The target is the bacterial PTS system glucose-specific EIIA component.

Target sequence: MSETLILKAPVSGVVYPLERVPDPVFAQKLVGDGLSVDPTDSCLRAPCAGEVIHVHPASHALTLRTAEGVEVLMHIGIDTVSMKGAGFTPRVKAGDRVETGAPLIDFDLDAVATQAKSLLTQIIITSL

Starting binder sequence: QGEITFEVKVDEKDFKAFLEALKKISPEVAEALEKAWKENPNNIPLLPANIPDSSPKEVKKALRKVPKNPDSGFFPVKEFKVTFKR

Co-folded model of the target and the binder:
């Protein structure tokens, strides 16, 4: 039996297959299956209602859990952990419940484009 | 058995505005995307599935200049439809 989850785009941009991400952990789907977006704006927003179950200490990644128990990782850019939170402003914390469209992380698009390996932002199903 | 598929949905007006902006930069890519959309008008494959990995940097820069929808901030992708089995 097939199930369907609708995710609003958490950032505006151009979608790329996960295989094009310049990081083999993501490109080979070792974290999970998904896609990536090359962003044109600078606010990551909730793709659906759910609970924030983790915000990375460097504020570049966040996992949301849906009512159905599906876990969605949103990871801004590649090698952005090395920025150590610079250019990222979380708007939520673990335990928060959010509605679709709620601001999750503001990021400095120009800083990420300059300092990170890539702006490609991953949206990955990590648990079903 | 844990198969997942992704379908990208775009607003038709936003997609057409995106195509018009893209035509000014790469008419060949815009034409290929428009053709793919006409063959599958409800869902578009992951963009840019029809653009080679070696696409020029100028094409990527130009895609960032495509106008955003001023009301929503989303463009051209509106939502992803994720289908899975448990």
């Amino acid at each position: 039996m097939s199930e369907t989850l609708i995710l609003k785009a958490p950032v505006s941009g151009v979608v790329y297959p996960l295989e094009r991400v310049p990081d083999p952990v993501f490109a080979q789907k070792l974290v999970g299956d998904g896609l990536s977006v090359d962003p044109t704006d600078s606010c990551l927003r909730a793709p659906c209602a759910g609970e924030v179950i983790h915000v990375h200490p460097a504020s570049h990644a966040l996992t949301l859990r849906t009512a159905e128990g599906v876990e969605v990782l949103m990871h801004i850019g590649i090698d952005t952990v090395s920025m150590k939170g610079a250019g990222f402003t979380p708007r939520v914390k673990a335990g928060d419940r959010v509605e679709t469209g709620a601001p999750l992380i503001d990021f400095d698009l120009d800083a990420v484009a300059t300092q990170a390996k890539s702006l490609l932002t991953q949206i990955i199903i990590t648990s079903l | 058995q844990g198969e997942i598929t992704f379908e990208v949905k775009v607003d038709e007006k936003d997609f057409k505005a995106f195509l018009e902006a893209l035509k000014k930069i790469s008419p060949e890519v815009a034409e290929a995307l428009e053709k793919a959309w006409k063959e599958n008008p409800n869902n578009i494959p992951l963009l840019p599935a029809n653009i080679p990995d070696s696409s020029p940097k100028e094409v990527k820069k130009a895609l960032r200049k495509v106008p955003k929808n001023p009301d929503s901030g989303f463009f051209p992708v509106k939502e992803f439809k994720v289908t899975f089995k448990r």

Every structure and outcome here is computed, and no binding has been measured.

Step 1. Binder F6, on the first strand, rests against target D33, G34, L35 and I125. R64, in helix 3, grazes target P39, T40 and L119, and loop residue F74 covers target A9, P10, V11 and R45. What do the edits F6N, R64V and F74E do?

Prediction: The variant ranks lower and cannot be placed reliably on the target. Replacing aromatic rings with polar groups probably sacrifices nonpolar contact, though no edit is isolated.

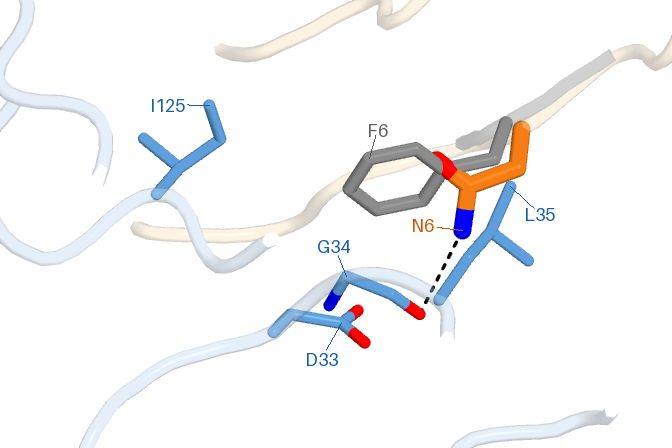
F6N beside target D33, G34, L35 and I125, with the old side chain gray, the new one orange and target residues blue. Only one of the repeated predictions is pictured each time, with dashes for its possible hydrogen bonds; the text counts only contacts that most of the models share.

Step 2. Binder loop residue L46 touches target V15, P17 and L35. On the second strand, E79 touches target I6, while F80 pairs backbones with target L7 and contacts L7, A9, V15 and L35. How do L46Q, E79D and F80V fare?

Prediction: They are harmless but bring no gain, so the parent sequence stays. Q46 hydrogen-bonds to target R20 and D79 forms a salt bridge with target K8. V80 keeps the backbone bond, but its side chain reaches only L35. Polar gains may offset lost packing.

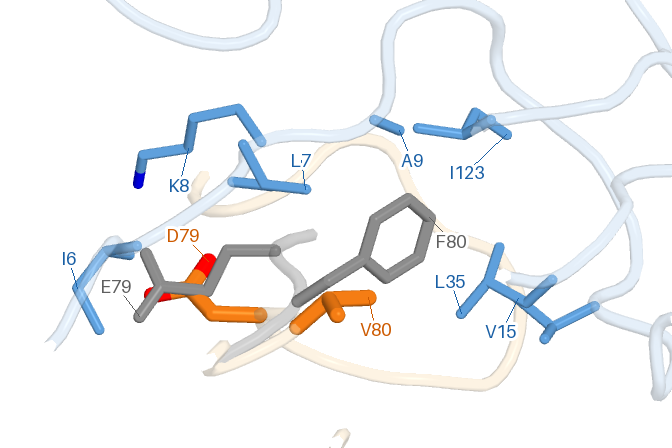
F80V and E79D with target I6, L7, K8, A9, V15 and L35.

Step 3. Binder F6 lies on the target's L35 and I125 patch, its strand neighbor V8 on target V15, and F74 on target A9 to V11 and R45. What follows from F6R, V8M and F74K?

Prediction: The edits are expected to hurt, and no dependable pose emerges. Arginine is probably ill suited to that nonpolar patch, and lysine may be repelled by R45.

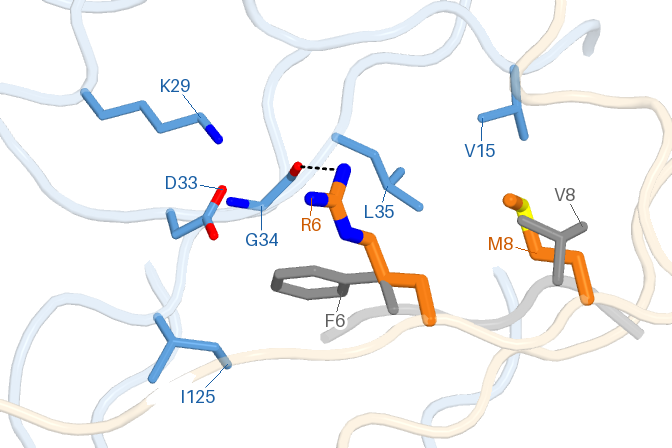
F6R and V8M with target V15, D33, G34, L35 and I125.

Step 4. Binder F80 spans target L7, A9, V15 and L35. What does F80I do alone?

Prediction: The modelled interface improves, and this becomes the parent sequence. I80 keeps the backbone bond to L7 and touches A9 and L35. Contacts are lost here and elsewhere, so they do not explain the gain; isoleucine's preference for strands may contribute.

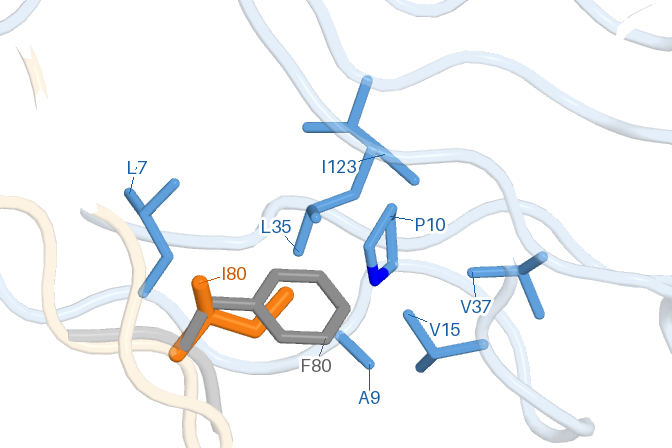
F80I among target L7, A9, V15 and L35.

Step 5. Binder P56, in helix 3, has no regular partner. On the second strand, K78 brushes target K8, and F84 pairs backbones with target E3 while touching E3, V70 and L128. What about P56Y, K78L and F84Y?

Prediction: The variant ranks higher, and all three edits carry forward. Y56 lies against target V14 and Y16 and hydrogen-bonds to Y16 and D38. L78 restores a backbone bond to target A9, and Y84 adds a hydrogen bond to E3. Tyrosine plausibly suits both sites by combining a ring with a polar tip, but the credit cannot be divided.

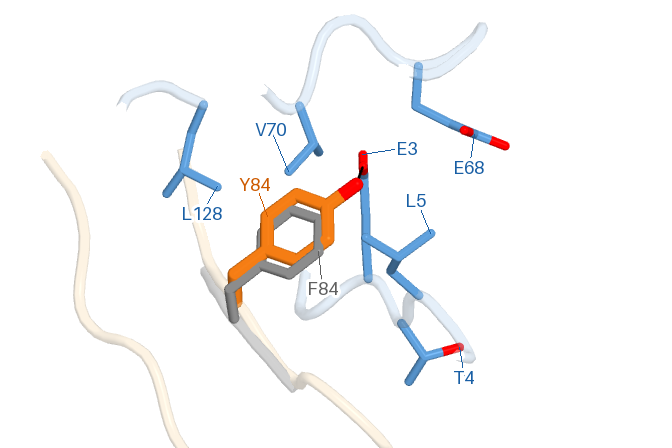
F84Y with target E3, T4, V70 and L128.

Step 6. In the parent sequence, L46 makes a backbone bond to target V15, loop residue A49 has no lasting contact, and E79 touches target I6 and forms a salt bridge with K8. How does the complex respond to L46E, A49K and E79K?

Prediction: The modelled interface deteriorates. Neither E46 nor K49 engages the target, and K79 only skims target L7. Losing the V15 bond and reversing the charge near K8 are both plausible costs.

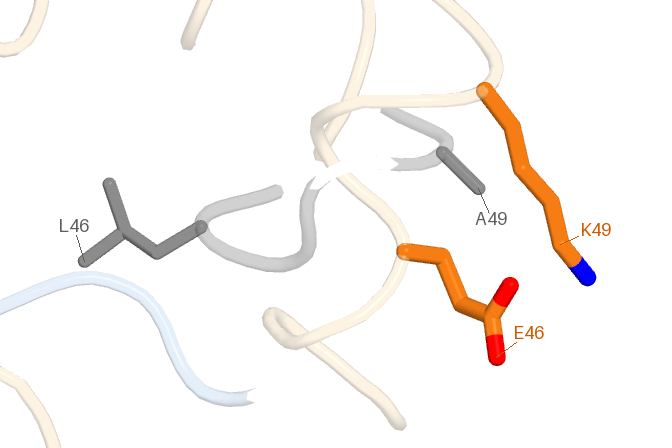
L46E and A49K, with the old binder overlaid on the new pose and no target residue near enough to draw.

Step 7. Binder G2 grazes target L128, F6 covers target D33 to L35 and I125, and loop residue P76 has no consistent partner. What is the effect of G2S, F6V and P76Q?

Prediction: They are strongly harmful, leaving the binder's position uncertain. Only F6 has substantial contacts to lose, which suggests that valine is too small to replace it.

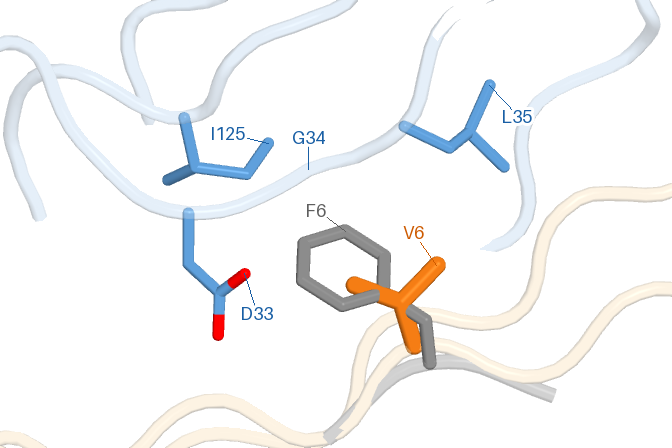
F6V with target D33, G34, L35 and I125.

Step 8. In the binder's loops, I51 touches target V14 and G73 makes a backbone hydrogen bond to target R45. Strand residue V82 pairs with target L5 and contacts L7 and I125. Where do I51Q, G73S and V82G lead?

Prediction: The design ranks far lower, without a trustworthy pose. Glycine at 82 removes a nonpolar side chain and may loosen the strand, although either loop edit could share the blame.

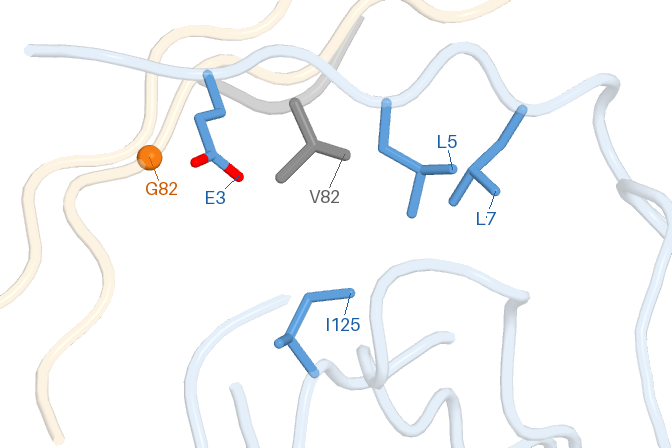
V82G overlaid on the earlier design's pose, with target L5, L7 and I125.

Step 9. Binder L63 and R64, in helix 3, both touch target T40, and L63 also meets G13. E79 contacts target I6 and K8. What comes of L63Y, R64K and E79Q?

Prediction: These edits are expected to hurt. Y63 reaches target V14 and T40, K64 disengages, and Q79 keeps I6 but cannot form the salt bridge. Binder Y56 also loses its bond to target D38, perhaps because the bulkier Y63 shifts the helix.

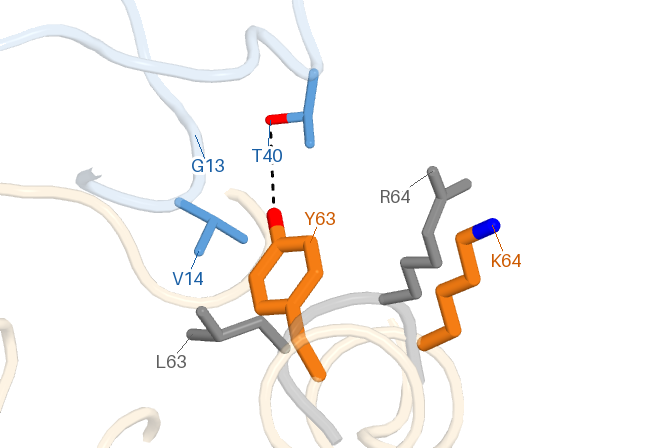
L63Y and R64K near target G13, V14 and T40, with the old binder overlaid on the new pose.

Step 10. Binder F6 sits against target L35 and I125, and Y56 hydrogen-bonds to target Y16 and D38. Terminal R86 forms a salt bridge with target E3 and bonds to the E68 backbone. What do F6M, Y56F and R86F produce?

Prediction: They are predicted to destabilize the complex greatly, and no reliable placement is found. F56 and F86 lack the polar groups of their predecessors, and flexible methionine may be a poor substitute for the ring at 6.

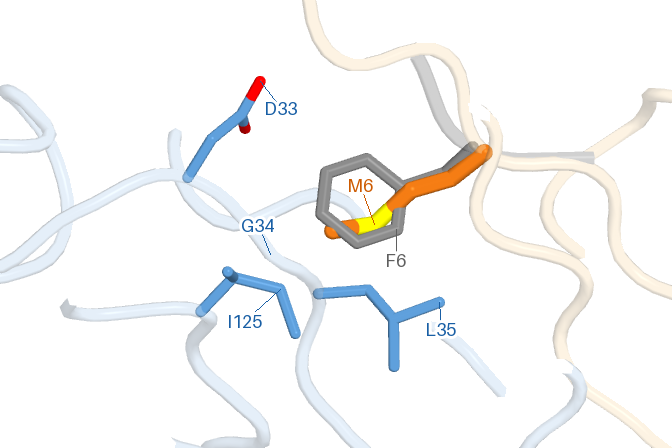
F6M with target D33, G34, L35 and I125.

Step 11. Binder loop residues P48 and F75 respectively touch target V14 and Y16 and make a backbone bond to target S12. Y84 contacts target E3, T4, V70 and L128. How do P48M, F75Y and Y84I compare?

Prediction: The variant ranks lower. M48 keeps only V14, while Y75 preserves the S12 bond. I84 retains backbone pairing and touches V70 and L128, but gives up the side-chain contacts with E3 and T4, a likely part of the cost.

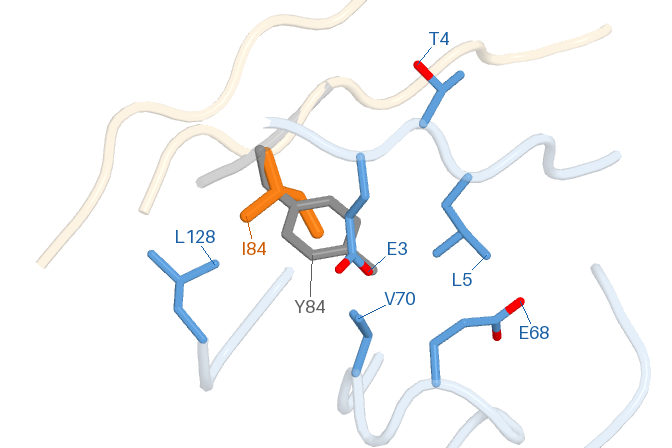
Y84I with target E3, T4, V70 and L128.

Step 12. Binder R64 touches target T40, strand residue T83 skims target S2 to T4, and R86 engages target E3 and E68. What happens with R64K, T83V and R86K?

Prediction: Together they are harmful. K64 and V83 contact the same residues as before, while K86 keeps the E68 bond but loses the E3 salt bridge. Arginine's broader charged group may be better at holding both partners.

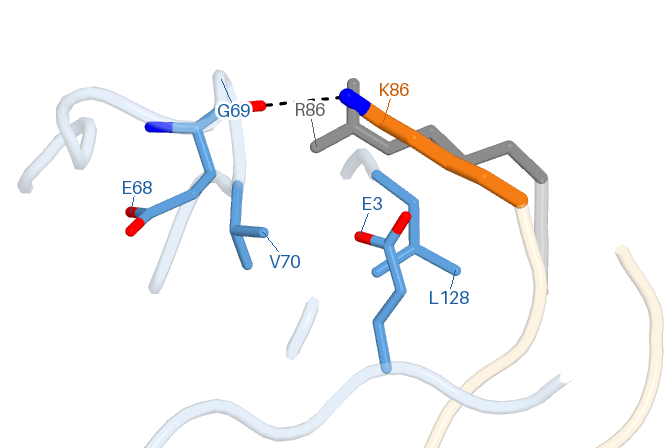
R86K with target E3 and E68.

Step 13. Binder F6 covers the target's L35 and I125 patch, loop residue L47 touches target V15, and L78 pairs backbones with target A9. What results from F6D, L47M and L78A?

Prediction: The modelled interface deteriorates. A78 keeps its backbone bond, but M47 makes only glancing contact and D6 leaves the patch. A carboxylate probably suits neither the nonpolar surface nor nearby target D33.

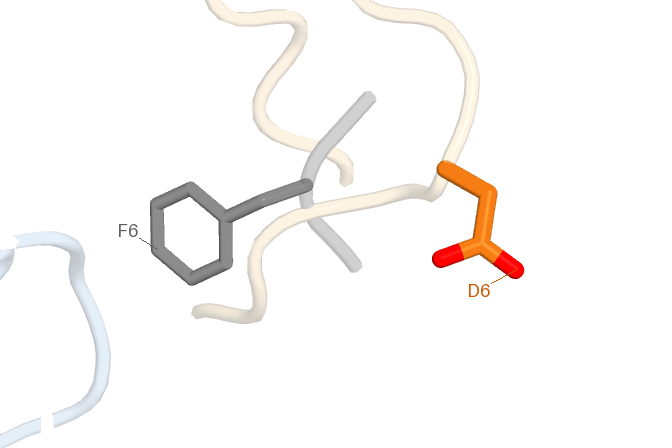
F6D, with the old binder overlaid on the new pose and no target residue near enough to draw.

Step 14. The backbone of binder G73 hydrogen-bonds to target R45. What does G73E do alone?

Prediction: The edit is expected to hurt. E73 forms no salt bridge with R45, loses the backbone bond and merely brushes target S12. The loop may need a shape that glycine adopts more easily.

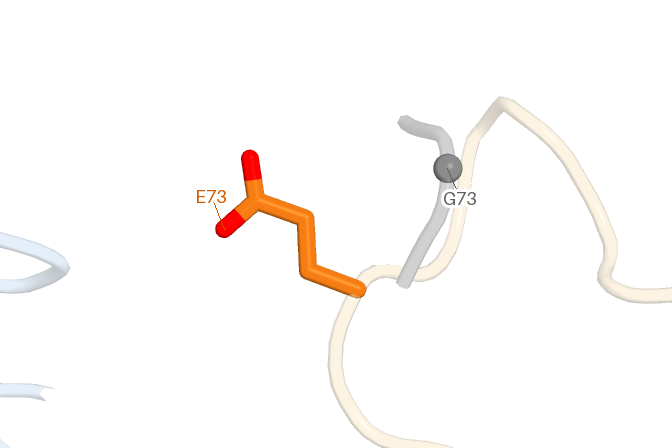
G73E, with the old binder overlaid on the new pose and no target residue near enough to draw.

Step 15. Binder I51 touches target V14, while V82 and Y84 pair backbones with target L5 and E3. How do I51V, V82W and Y84H turn out?

Prediction: The design ranks far lower. V51 loses V14, W82 meets target L5, V70 and L128, and H84 hardly engages. Both backbone pairings disappear, suggesting that tryptophan's bulk pushes the strand's end out of place.

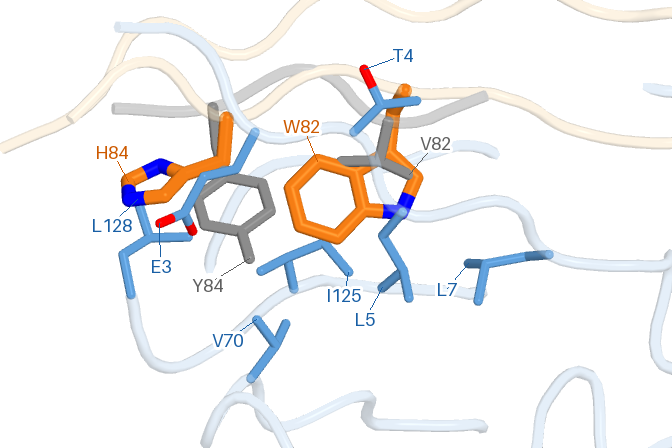
V82W and Y84H with target E3, L5, L7, V70, I125 and L128.

Step 16. Binder L47 touches target V15, F74 now lies against target K8, A9, R45 and G101, and strand residue K81 contacts target T4 and I6. What is the outcome of L47V, F74Q and K81R?

Prediction: They are predicted to stabilize the complex greatly, giving a new parent sequence. V47 and R81 keep the same partners. Q74 hydrogen-bonds to the backbone of target A9 and P10 while still touching R45, and binder P76 gains a backbone bond to target S12. A neutral amide matching exposed backbone is a plausible reason, though F74Q is not tested alone.

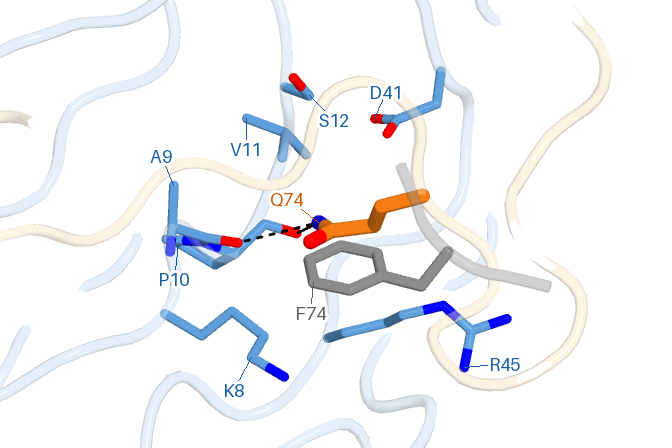
F74Q near target A9, P10 and R45, with the old binder overlaid on the new pose.

Step 17. Binder I4, on the first strand, touches target I125 and L128. Y84 engages target E3, V70 and L128, and K85, just beyond the second strand, meets target S2. What do I4V, Y84N and K85R bring?

Prediction: The modelled interface deteriorates sharply. V4 loses I125, N84 keeps only backbone pairing and L128, and R85 scarcely reaches the target. Shrinking both 4 and 84 probably leaves their shared nonpolar patch poorly covered.

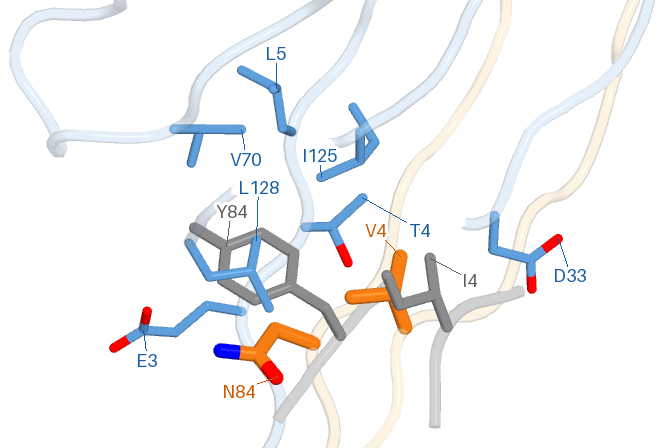
I4V and Y84N with target E3, V70, I125 and L128.

The best design comes from step 16. It carries L47V, P56Y, F74Q, K78L, F80I, K81R and F84Y, ranks far higher than the start and has a confidently predicted interface.

Final binder sequence: QGEITFEVKVDEKDFKAFLEALKKISPEVAEALEKAWKENPNNIPLVPANIPDSSYKEVKKALRKVPKNPDSGQFPVLEIRVTYKR

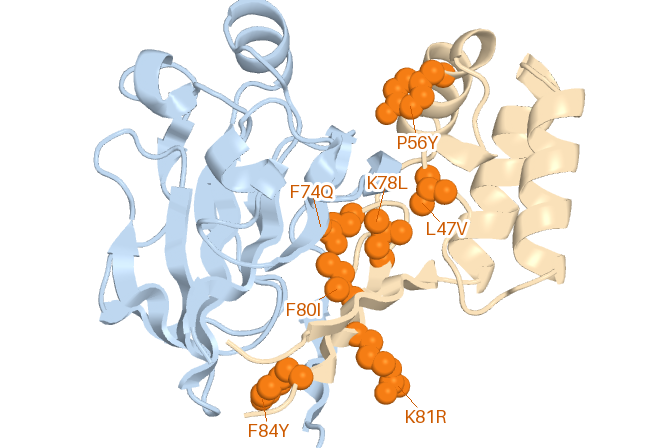
The final complex, with the target pale blue, the binder pale orange and side chains that differ from the start as orange spheres.

The predictions favor a binder strand whose positions 78, 80, 82 and 84 pair with target A9, L7, L5 and E3. Branched nonpolar side chains suit 80 and 82, tyrosine suits 84, and arginine at 86 holds target E3 and E68. Beside this strand, binder I4 and F6 cover target L35, I125 and L128. Every variant replacing F6 ranks lower, although each carries other edits too.

Elsewhere, the models favor nonpolar binder residues at 47 and 51 against target V15 and V14, tyrosine at 56 reaching target Y16 and D38, glycine at 73, and glutamine at 74 facing the target's A9 and P10 backbone. They argue against charge at 6, glycine or tryptophan at 82, smaller side chains at 84, and a positive charge at 79 near target K8. Only F80I and G73E are tested singly, so the other preferences are inferred from combinations.